# Designing a minibinder against Cmr5

The target is the CRISPR type III-B/RAMP module-associated protein Cmr5, from the Terrabacteria group.

Target sequence: MKKALELVSSLEGENEEVKNIYGGLCHNFPILVRQSGLCQALAFSADKAKAKERPSKEEKARSKAHQLLLKHVGEILGVKNPLEAVQQTDAIGYMHQTRRVLSTWVYFKRFAASVLGVHTGGRDEG

Starting binder: NKVSLEEVLEALRRYRGDERAYRRERARLAARLDLDAVIADLFPTPEEAENKRRIFRRMLEAAEQ

This is the structural model for those sequences.
């Protein structure tokens, strides 16, 4: 709980587009984890977090929001690169990681709404 | 007797830092894991639960080799 509050609060200085995209990602990430799996959800965000050669302002904000999501999942799992960690684990570890992410992410979703003042409704899936 | 994911994780804590012992105990406990309970907790829709059950069972079986 306190860790999630600290991490979400660190976004208060981000521009509004980054915060709004992050809020949408907070809502949709657990849905994607349940529907497609933790590894696939993280791979999706890793792809979206990649720098583009000449990104639009929206593309920069979306990339940053996905980078922040990946950072926060890494903090939940106690690793620098959550996608690599998930790819390297076994079945028991994967089940544990999935449960830990889903149970903890409830607080990230709440704090995105309450601390950042952003909509966490399911409009932003990318 | 089946064991919960929580019981497996707790039992494995004592083997942190000992990879060989960890793998041995994990294989032993995985055979007793209540996978249906884990799946029901994580994947509430029946369709996703069935698909994920197959995937997780294959992962568990691979770890036993």
């Amino acid at each position: 709980m306190k860790k999630a509050l600290e991490l979400v609060s660190s976004l208060e200085g981000e521009n509004e587009e980054v915060k709004n995209i992050y809020g949408g990602l907070c809502h949709n990430f657990p849905i994607l984890v349940r529907q497609s799996g933790l590894c696939q959800a993280l791979a999706f965000s890793a792809d979206k977090a990649k720098a583009k050669e000449r990104p639009s302002k929206e593309e920069k904000a979306r990339s940053k929001a996905h980078q922040l999501l990946l950072k926060h999942v890494g903090e939940i799992l106690g690793v620098k690169n959550p996608l690599e960690a998930v790819q390297q684990t076994d079945a028991i570890g994967y089940m544990h990681q999935t449960r830990r992410v889903l149970s903890t992410w409830v607080y990230f979703k709440r704090f995105a709404a309450s601390v950042l003042g952003v909509h966490t409704g399911g409009r932003d899936e990318g | 007797n089946k064991v919960s994911l929580e019981e497996v994780l707790e039992a494995l804590r004592r083997y942190r830092g000992d990879e060989r012992a960890y793998r041995r105990e994990r294989a032993r406990l995985a055979a007793r894991l209540d996978l249906d309970a884990v799946i029901a907790d994580l994947f509430p829709t029946p369709e996703e639960a069935e698909n994920k059950r197959r995937i997780f069972r294959r992962m568990l079986e691979a770890a036993e080799q």

All structures and effects on binding described here are computed predictions, untested by experiment.

## Polar contacts at the rim

Problem: Trial 1 makes the substitutions E48G and K52F in binder helix 4. E48 grazes target R34 and Q35, while K52 hydrogen-bonds to the Q35 backbone. Is the variant predicted to out-bind its parent, the best design so far?

Solution: No, it falls short, and the starting design stays. The variant has no reliable pose to explain the loss, and neither substitution can be blamed alone.

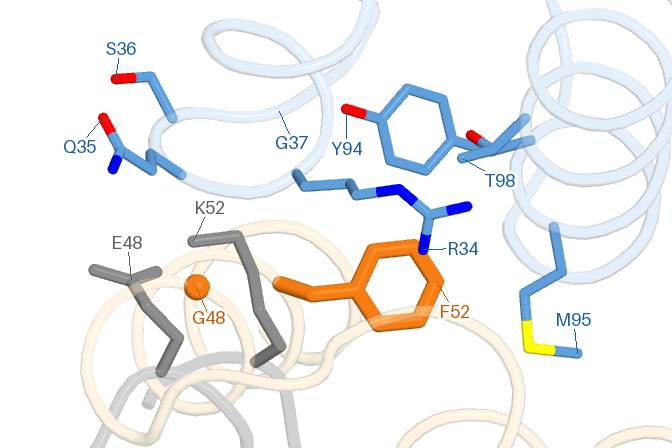
K52F and E48G near target R34, Q35 and Y94, with old side chains gray, new ones orange and target residues blue. The close-ups each come from a single predicted structure, whose polar contacts are dashed; only those that persist from model to model count as bonds in the text.

Problem: Trial 2 pairs E6Q (helix 1) with R26E (helix 2). E6 forms a salt bridge with target R99; R26 forms one with target D90 and touches I92. Does the pair reduce predicted affinity?

Solution: Yes, it reduces it. The new contacts are uncertain, but giving up both salt bridges and placing an acid near target D90 is a plausible cause.

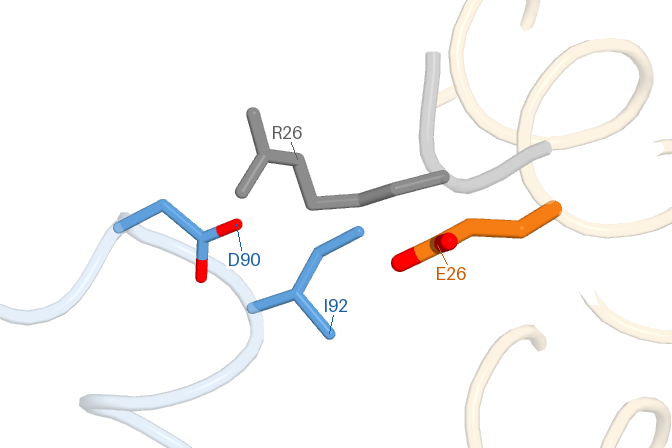
R26E beside target D90 and I92.

## Around target M95 and R34

Problem: Trial 3 changes binder loops with L33F and P44F. L33 rests on target M95, and P44 brushes target R34. Gain, loss or no change in predicted binding?

Solution: A large loss, with no dependable pose. The rings may be too bulky, or a loop may need proline's rigidity.

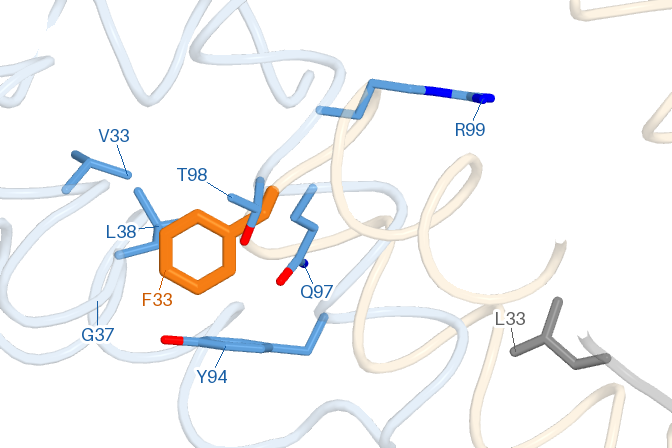
L33F overlaid on the parent's pose, with target Y94, T98 and R99.

Problem: Trial 4 combines R26N with F56V. R26 pairs with target D90, and F56, in helix 4, lies against target Y94 and M95. Can the variant out-bind the parent in the model?

Solution: No, it falls far short. Its placement is unresolved, but the shorter side chains probably sacrifice both a charge pair and aromatic packing.

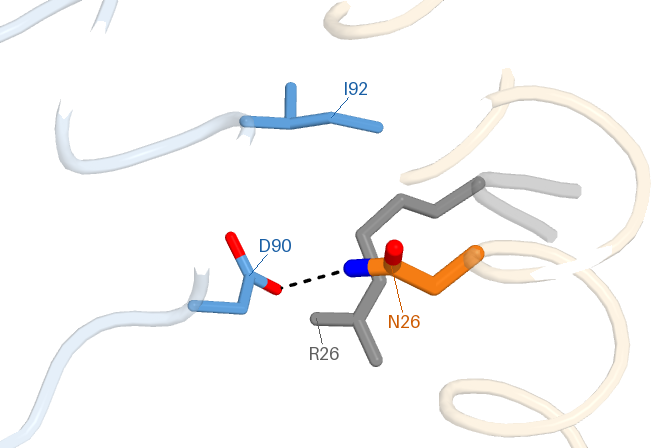
R26N near target D90 and I92.

Problem: Trial 5 introduces L35Q (helix 3) and L60H (helix 4). Both leucines touch target M95, and L60 also meets target A91 and I92. Do these substitutions reduce computed affinity?

Solution: Yes, sharply. No clear pose emerges; polar groups presumably suit this nonpolar patch poorly.

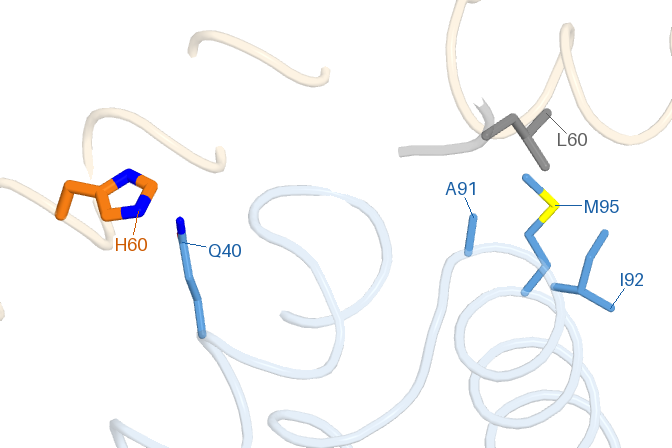
L60H superimposed on the parent's pose, near target A91, I92 and M95.

Problem: Trial 6 tests K52L with F56V. K52 bonds to the backbone of target Q35, and F56 covers target Y94 and M95. Is a gain, loss or no change expected?

Solution: A loss, with the binding geometry uncertain. F56V appears in both this loss and trial 4, suggesting that the ring matters, although it is never changed alone.

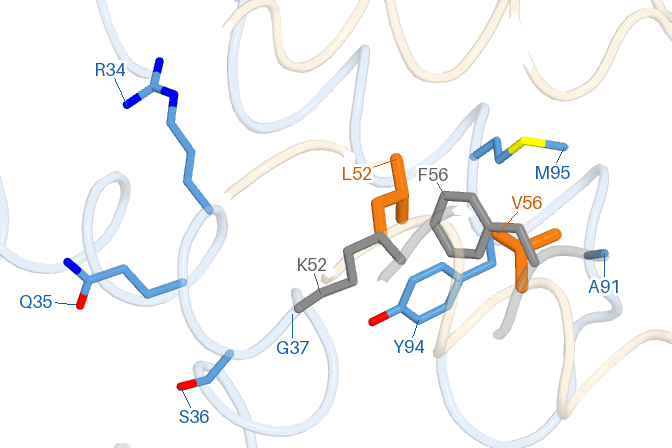
K52L and F56V with target Q35, Y94 and M95.

Problem: Trial 7 puts V38G and L42E into helix 3. V38 contacts target M95, and L42 contacts target T98 and R99. Is the variant expected to out-bind the parent?

Solution: No, it falls well behind and lacks a trustworthy pose. Glycine may loosen the helix, and glutamate may replace leucine's packing poorly despite the nearby arginine.

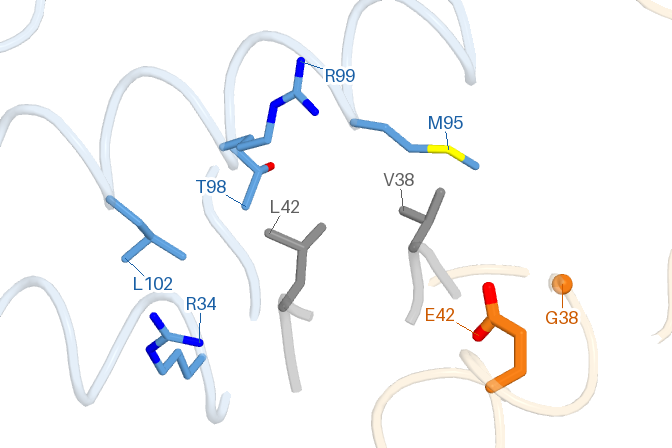
V38G and L42E laid over the parent's pose, with target M95, T98 and R99.

Problem: Trial 8 makes L42K and F43L. L42 sits against target T98 and R99, while loop residue F43 leans on target R34. Does the pair lower predicted affinity?

Solution: Yes, greatly. The contacts cannot be assigned, but the target's arginines could repel lysine, and leucine lacks a flat face to offer target R34.

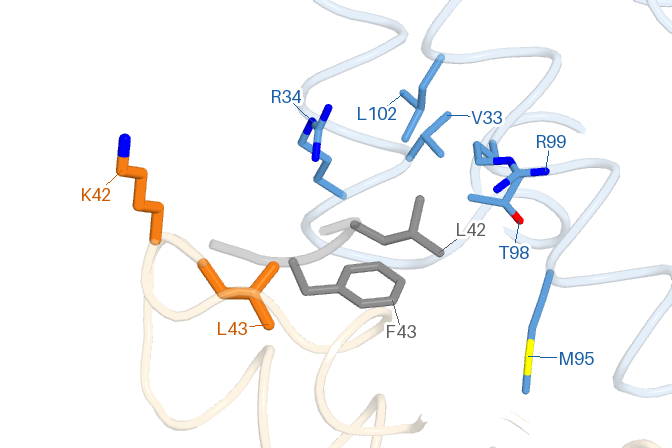
L42K and F43L on the parent's pose, near target R34, T98 and R99.

Problem: Trial 9 brings L33S and F43Y to the loops, where L33 touches target M95 and F43 touches target R34. Gain, loss or no change in modelled binding?

Solution: A large loss, without a settled pose. Both substitutions add a hydroxyl, which may be costly to bury, and serine also removes nonpolar surface.

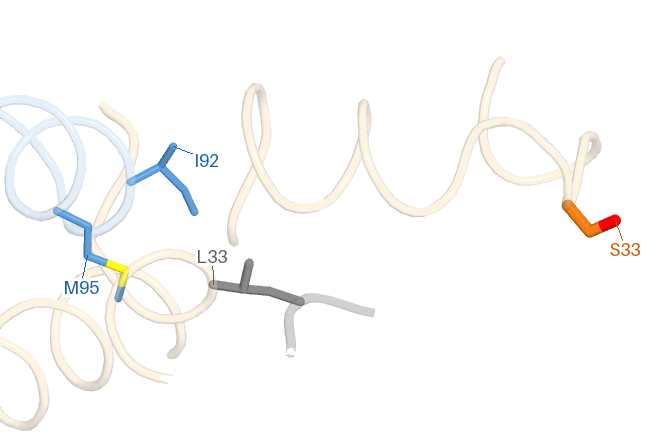
L33S placed on the parent's pose, beside target I92 and M95.

Problem: Trial 10 combines R26K and L60V. R26 meets target D90 and I92; L60 meets target A91, I92 and M95. Can this variant out-bind the parent in the model?

Solution: No, it falls far short. Charge and nonpolar character are preserved, so side-chain shape may matter, but there is no reliable pose to check.

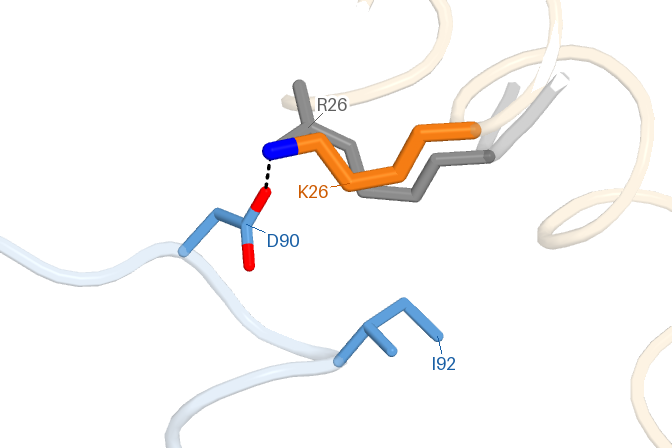
R26K next to target D90 and I92.

Problem: Trial 11 joins K52F to L60A. K52 hydrogen-bonds to the backbone of target Q35, and L60 lies on target A91, I92 and M95. Does the pair reduce predicted affinity?

Solution: No, it raises it greatly, and this variant becomes the parent. The pose shifts: F52 settles against target Y94, M95 and T98, while A60 only skims target A91. Binder L42 and F43 reach target L102, and binder A30 reaches target I92. Binder E6 and V8 lose target R99 and I92, respectively. Since K52F also appears in the loss in trial 1, its value seems to depend on context; the small alanine may allow the shift that seats the ring.

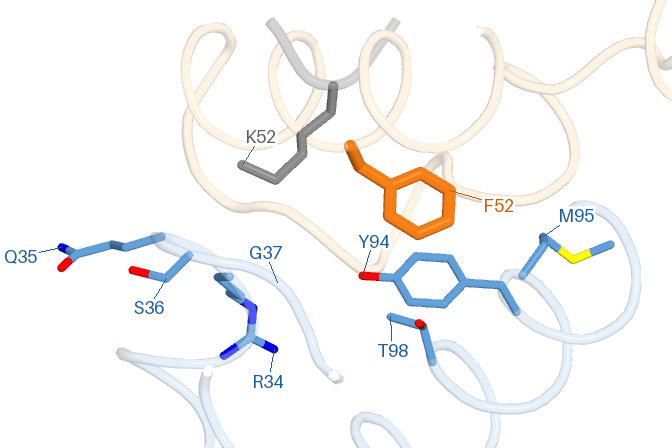
K52F with target Q35, Y94, M95 and T98.

## The flanks near target I92 and Q35

Problem: Trial 12 adds L29M (helix 2) and L33V. L29 has no consistent target contact, and L33 now only grazes target M95. Gain, loss or no change in predicted binding?

Solution: A gain, and both are carried forward. M29 and V33 meet target I92, and V33 also contacts target M95. Binder V8 regains target I92 as binder R26 and A30 leave it. Binder L5 and E6 engage target R99, restoring the salt bridge, while binder P44 loses target R34. A closer nonpolar fit around target I92 may explain the gain.

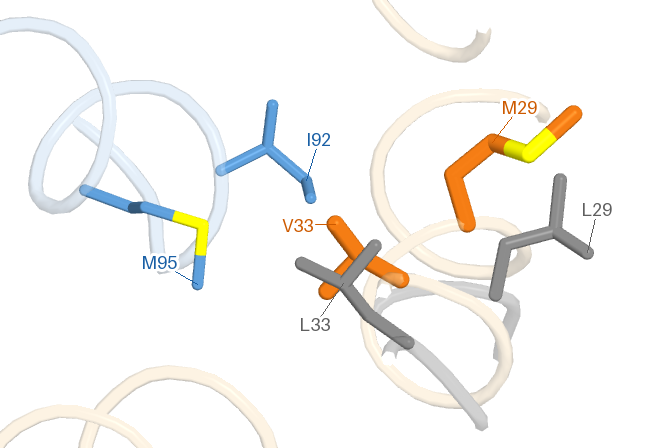
L29M and L33V beside target I92 and M95.

Problem: Trial 13 makes N51E and A60F in helix 4. N51 lightly touches target R34 through G37, and A60 skims target A91. Is the variant predicted to out-bind the parent?

Solution: No, it falls far short, with no convincing pose. A ring at position 60 may crowd the shifted interface, and glutamate may sit poorly beside the target's backbone carbonyls.

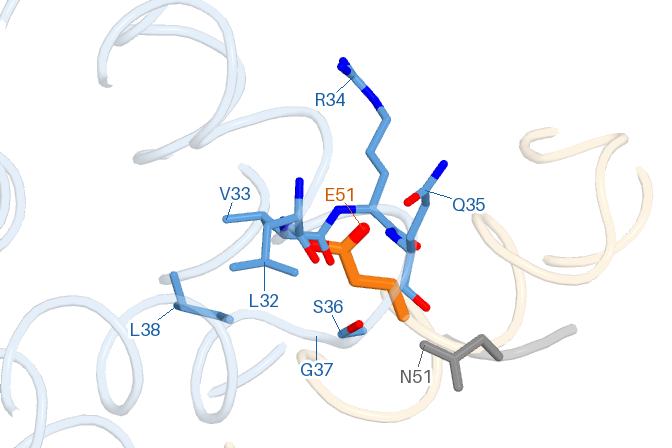
N51E overlaid on the parent's pose, near target R34, Q35, S36 and G37.

Problem: Trial 14 pairs I39V (helix 3) with E48G. I39 makes no lasting target contact, while E48 now rests on target R34. Does the pair reduce computed affinity?

Solution: No, it raises it, giving a new parent. V39 still has no regular contact, and G48 just brushes target R34 and Q35. Binder P44 regains target R34, while binder F43 loses target L102. These contacts do not clearly explain the gain.

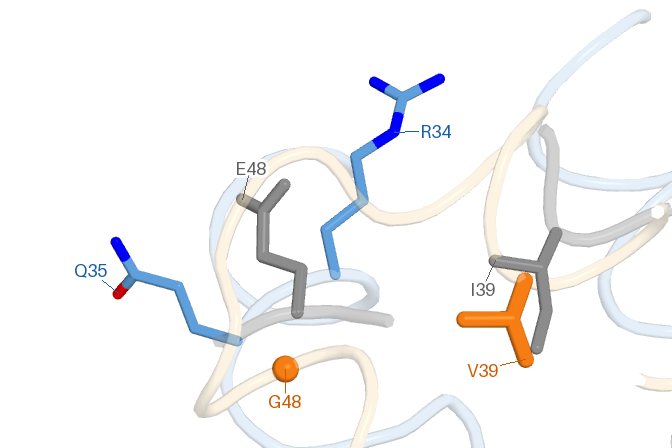
E48G and I39V with target R34 and Q35.

## The target helix from A91 to L102

Problem: Trial 15 introduces E6S and L35E. E6 forms a salt bridge with target R99, and L35 presses on target M95. Is a gain, loss or no change predicted?

Solution: A large loss. S6 hydrogen-bonds to target R99, and E35 hardly reaches target M95. Losing the charge pair and bringing an acid to a nonpolar patch may both contribute.

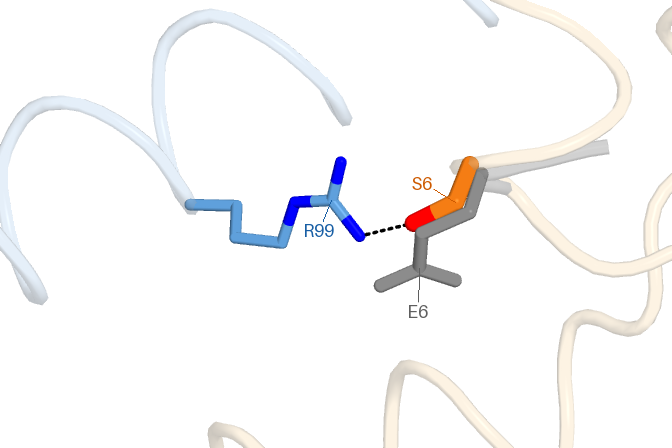
E6S beside target R99.

Problem: Trial 16 tests L35Y and M59Q. L35 contacts target M95, while M59, in helix 4, spans target D90, A91 and Y94. Can the variant out-bind the parent in the model?

Solution: No, it trails by a wide margin. Y35 touches target A91 and M95, but Q59 keeps only A91. New contacts include a salt bridge from binder D41 to target R99, yet binder V8 and M29 lose target I92, and binder V33 loses target M95. Tyrosine's bulk and glutamine's polarity may disturb the nonpolar fit.

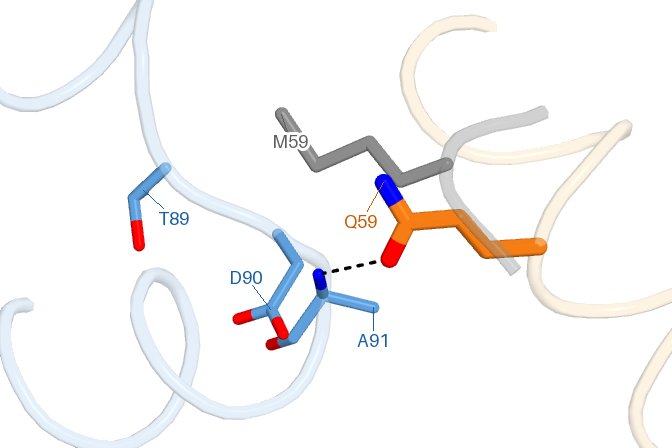
M59Q near target T89, D90 and A91, with the parent laid onto the new pose.

Problem: Trial 17 combines L42K and M59S. L42 touches target R99 and L102 and makes a backbone hydrogen bond with target R34; M59 covers target D90, A91 and Y94. Does the pair reduce predicted affinity?

Solution: Yes, severely, and the pose is indeterminate. As trials 7, 8 and 16 also suggest, these positions probably need nonpolar side chains.

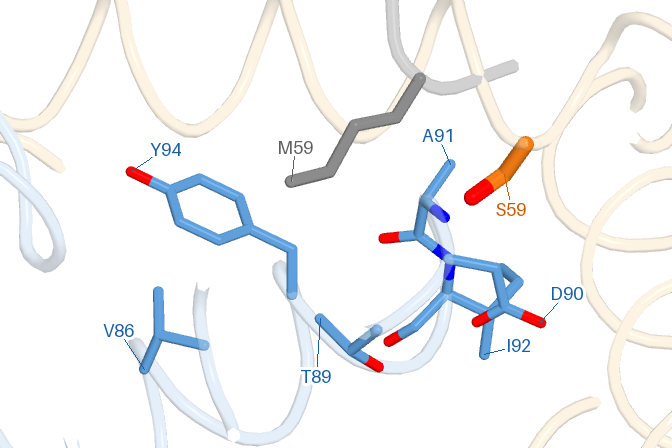
M59S superimposed on the parent's pose, with target D90, A91 and Y94.

Problem: Trial 18 makes I55L and M59L in helix 4. Both original residues contact target Y94, and M59 also meets target D90 and A91. Gain, loss or no change in modelled binding?

Solution: A large loss, although both leucines keep those partners. Binder E6 loses its salt bridge and binder V33 leaves target I92, while binder R26 and A30 gain I92 and binder N51 bonds to the backbone of target Q35. The contacts offer no clear explanation; leucine's branching may fit less well.

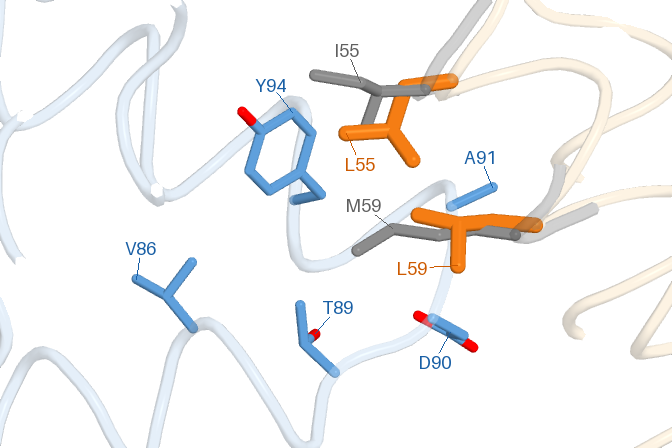
I55L and M59L near target D90, A91 and Y94.

## The interface as a whole

The best predicted design comes from trial 14. It carries L29M, L33V, I39V, E48G, K52F and L60A, and is expected to bind far better than the start.

Final binder: NKVSLEEVLEALRRYRGDERAYRRERARMAARVDLDAVVADLFPTPEGAENFRRIFRRMAEAAEQ

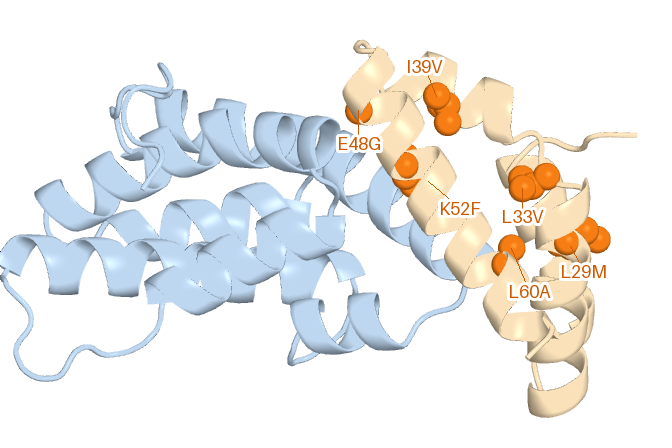
The final complex, with the target pale blue, the binder pale orange and side chains that differ from the start as orange spheres.

The predictions favor a closely fitted nonpolar surface over target A91, I92, Y94 and M95. The binder supplies aromatic F52 and F56, flexible M29 and M59, and aliphatic L5, V8, V33, L35, V38 and I55, with a small A60 accompanying F52. Binder L42 covers target R99 and L102, while binder F43 and P44 rest on target R34. At the rim, the favored charges are an acid at binder position 6 for target R99 and arginine at position 26 for target D90.

Because substitutions come in pairs, individual preferences remain inferences. The predictions argue against polar or charged residues at binder positions 35, 42 and 59, a smaller residue at 56, and a bulky ring at 60. They also caution against assuming that conservative swaps, such as I55L with M59L, are harmless.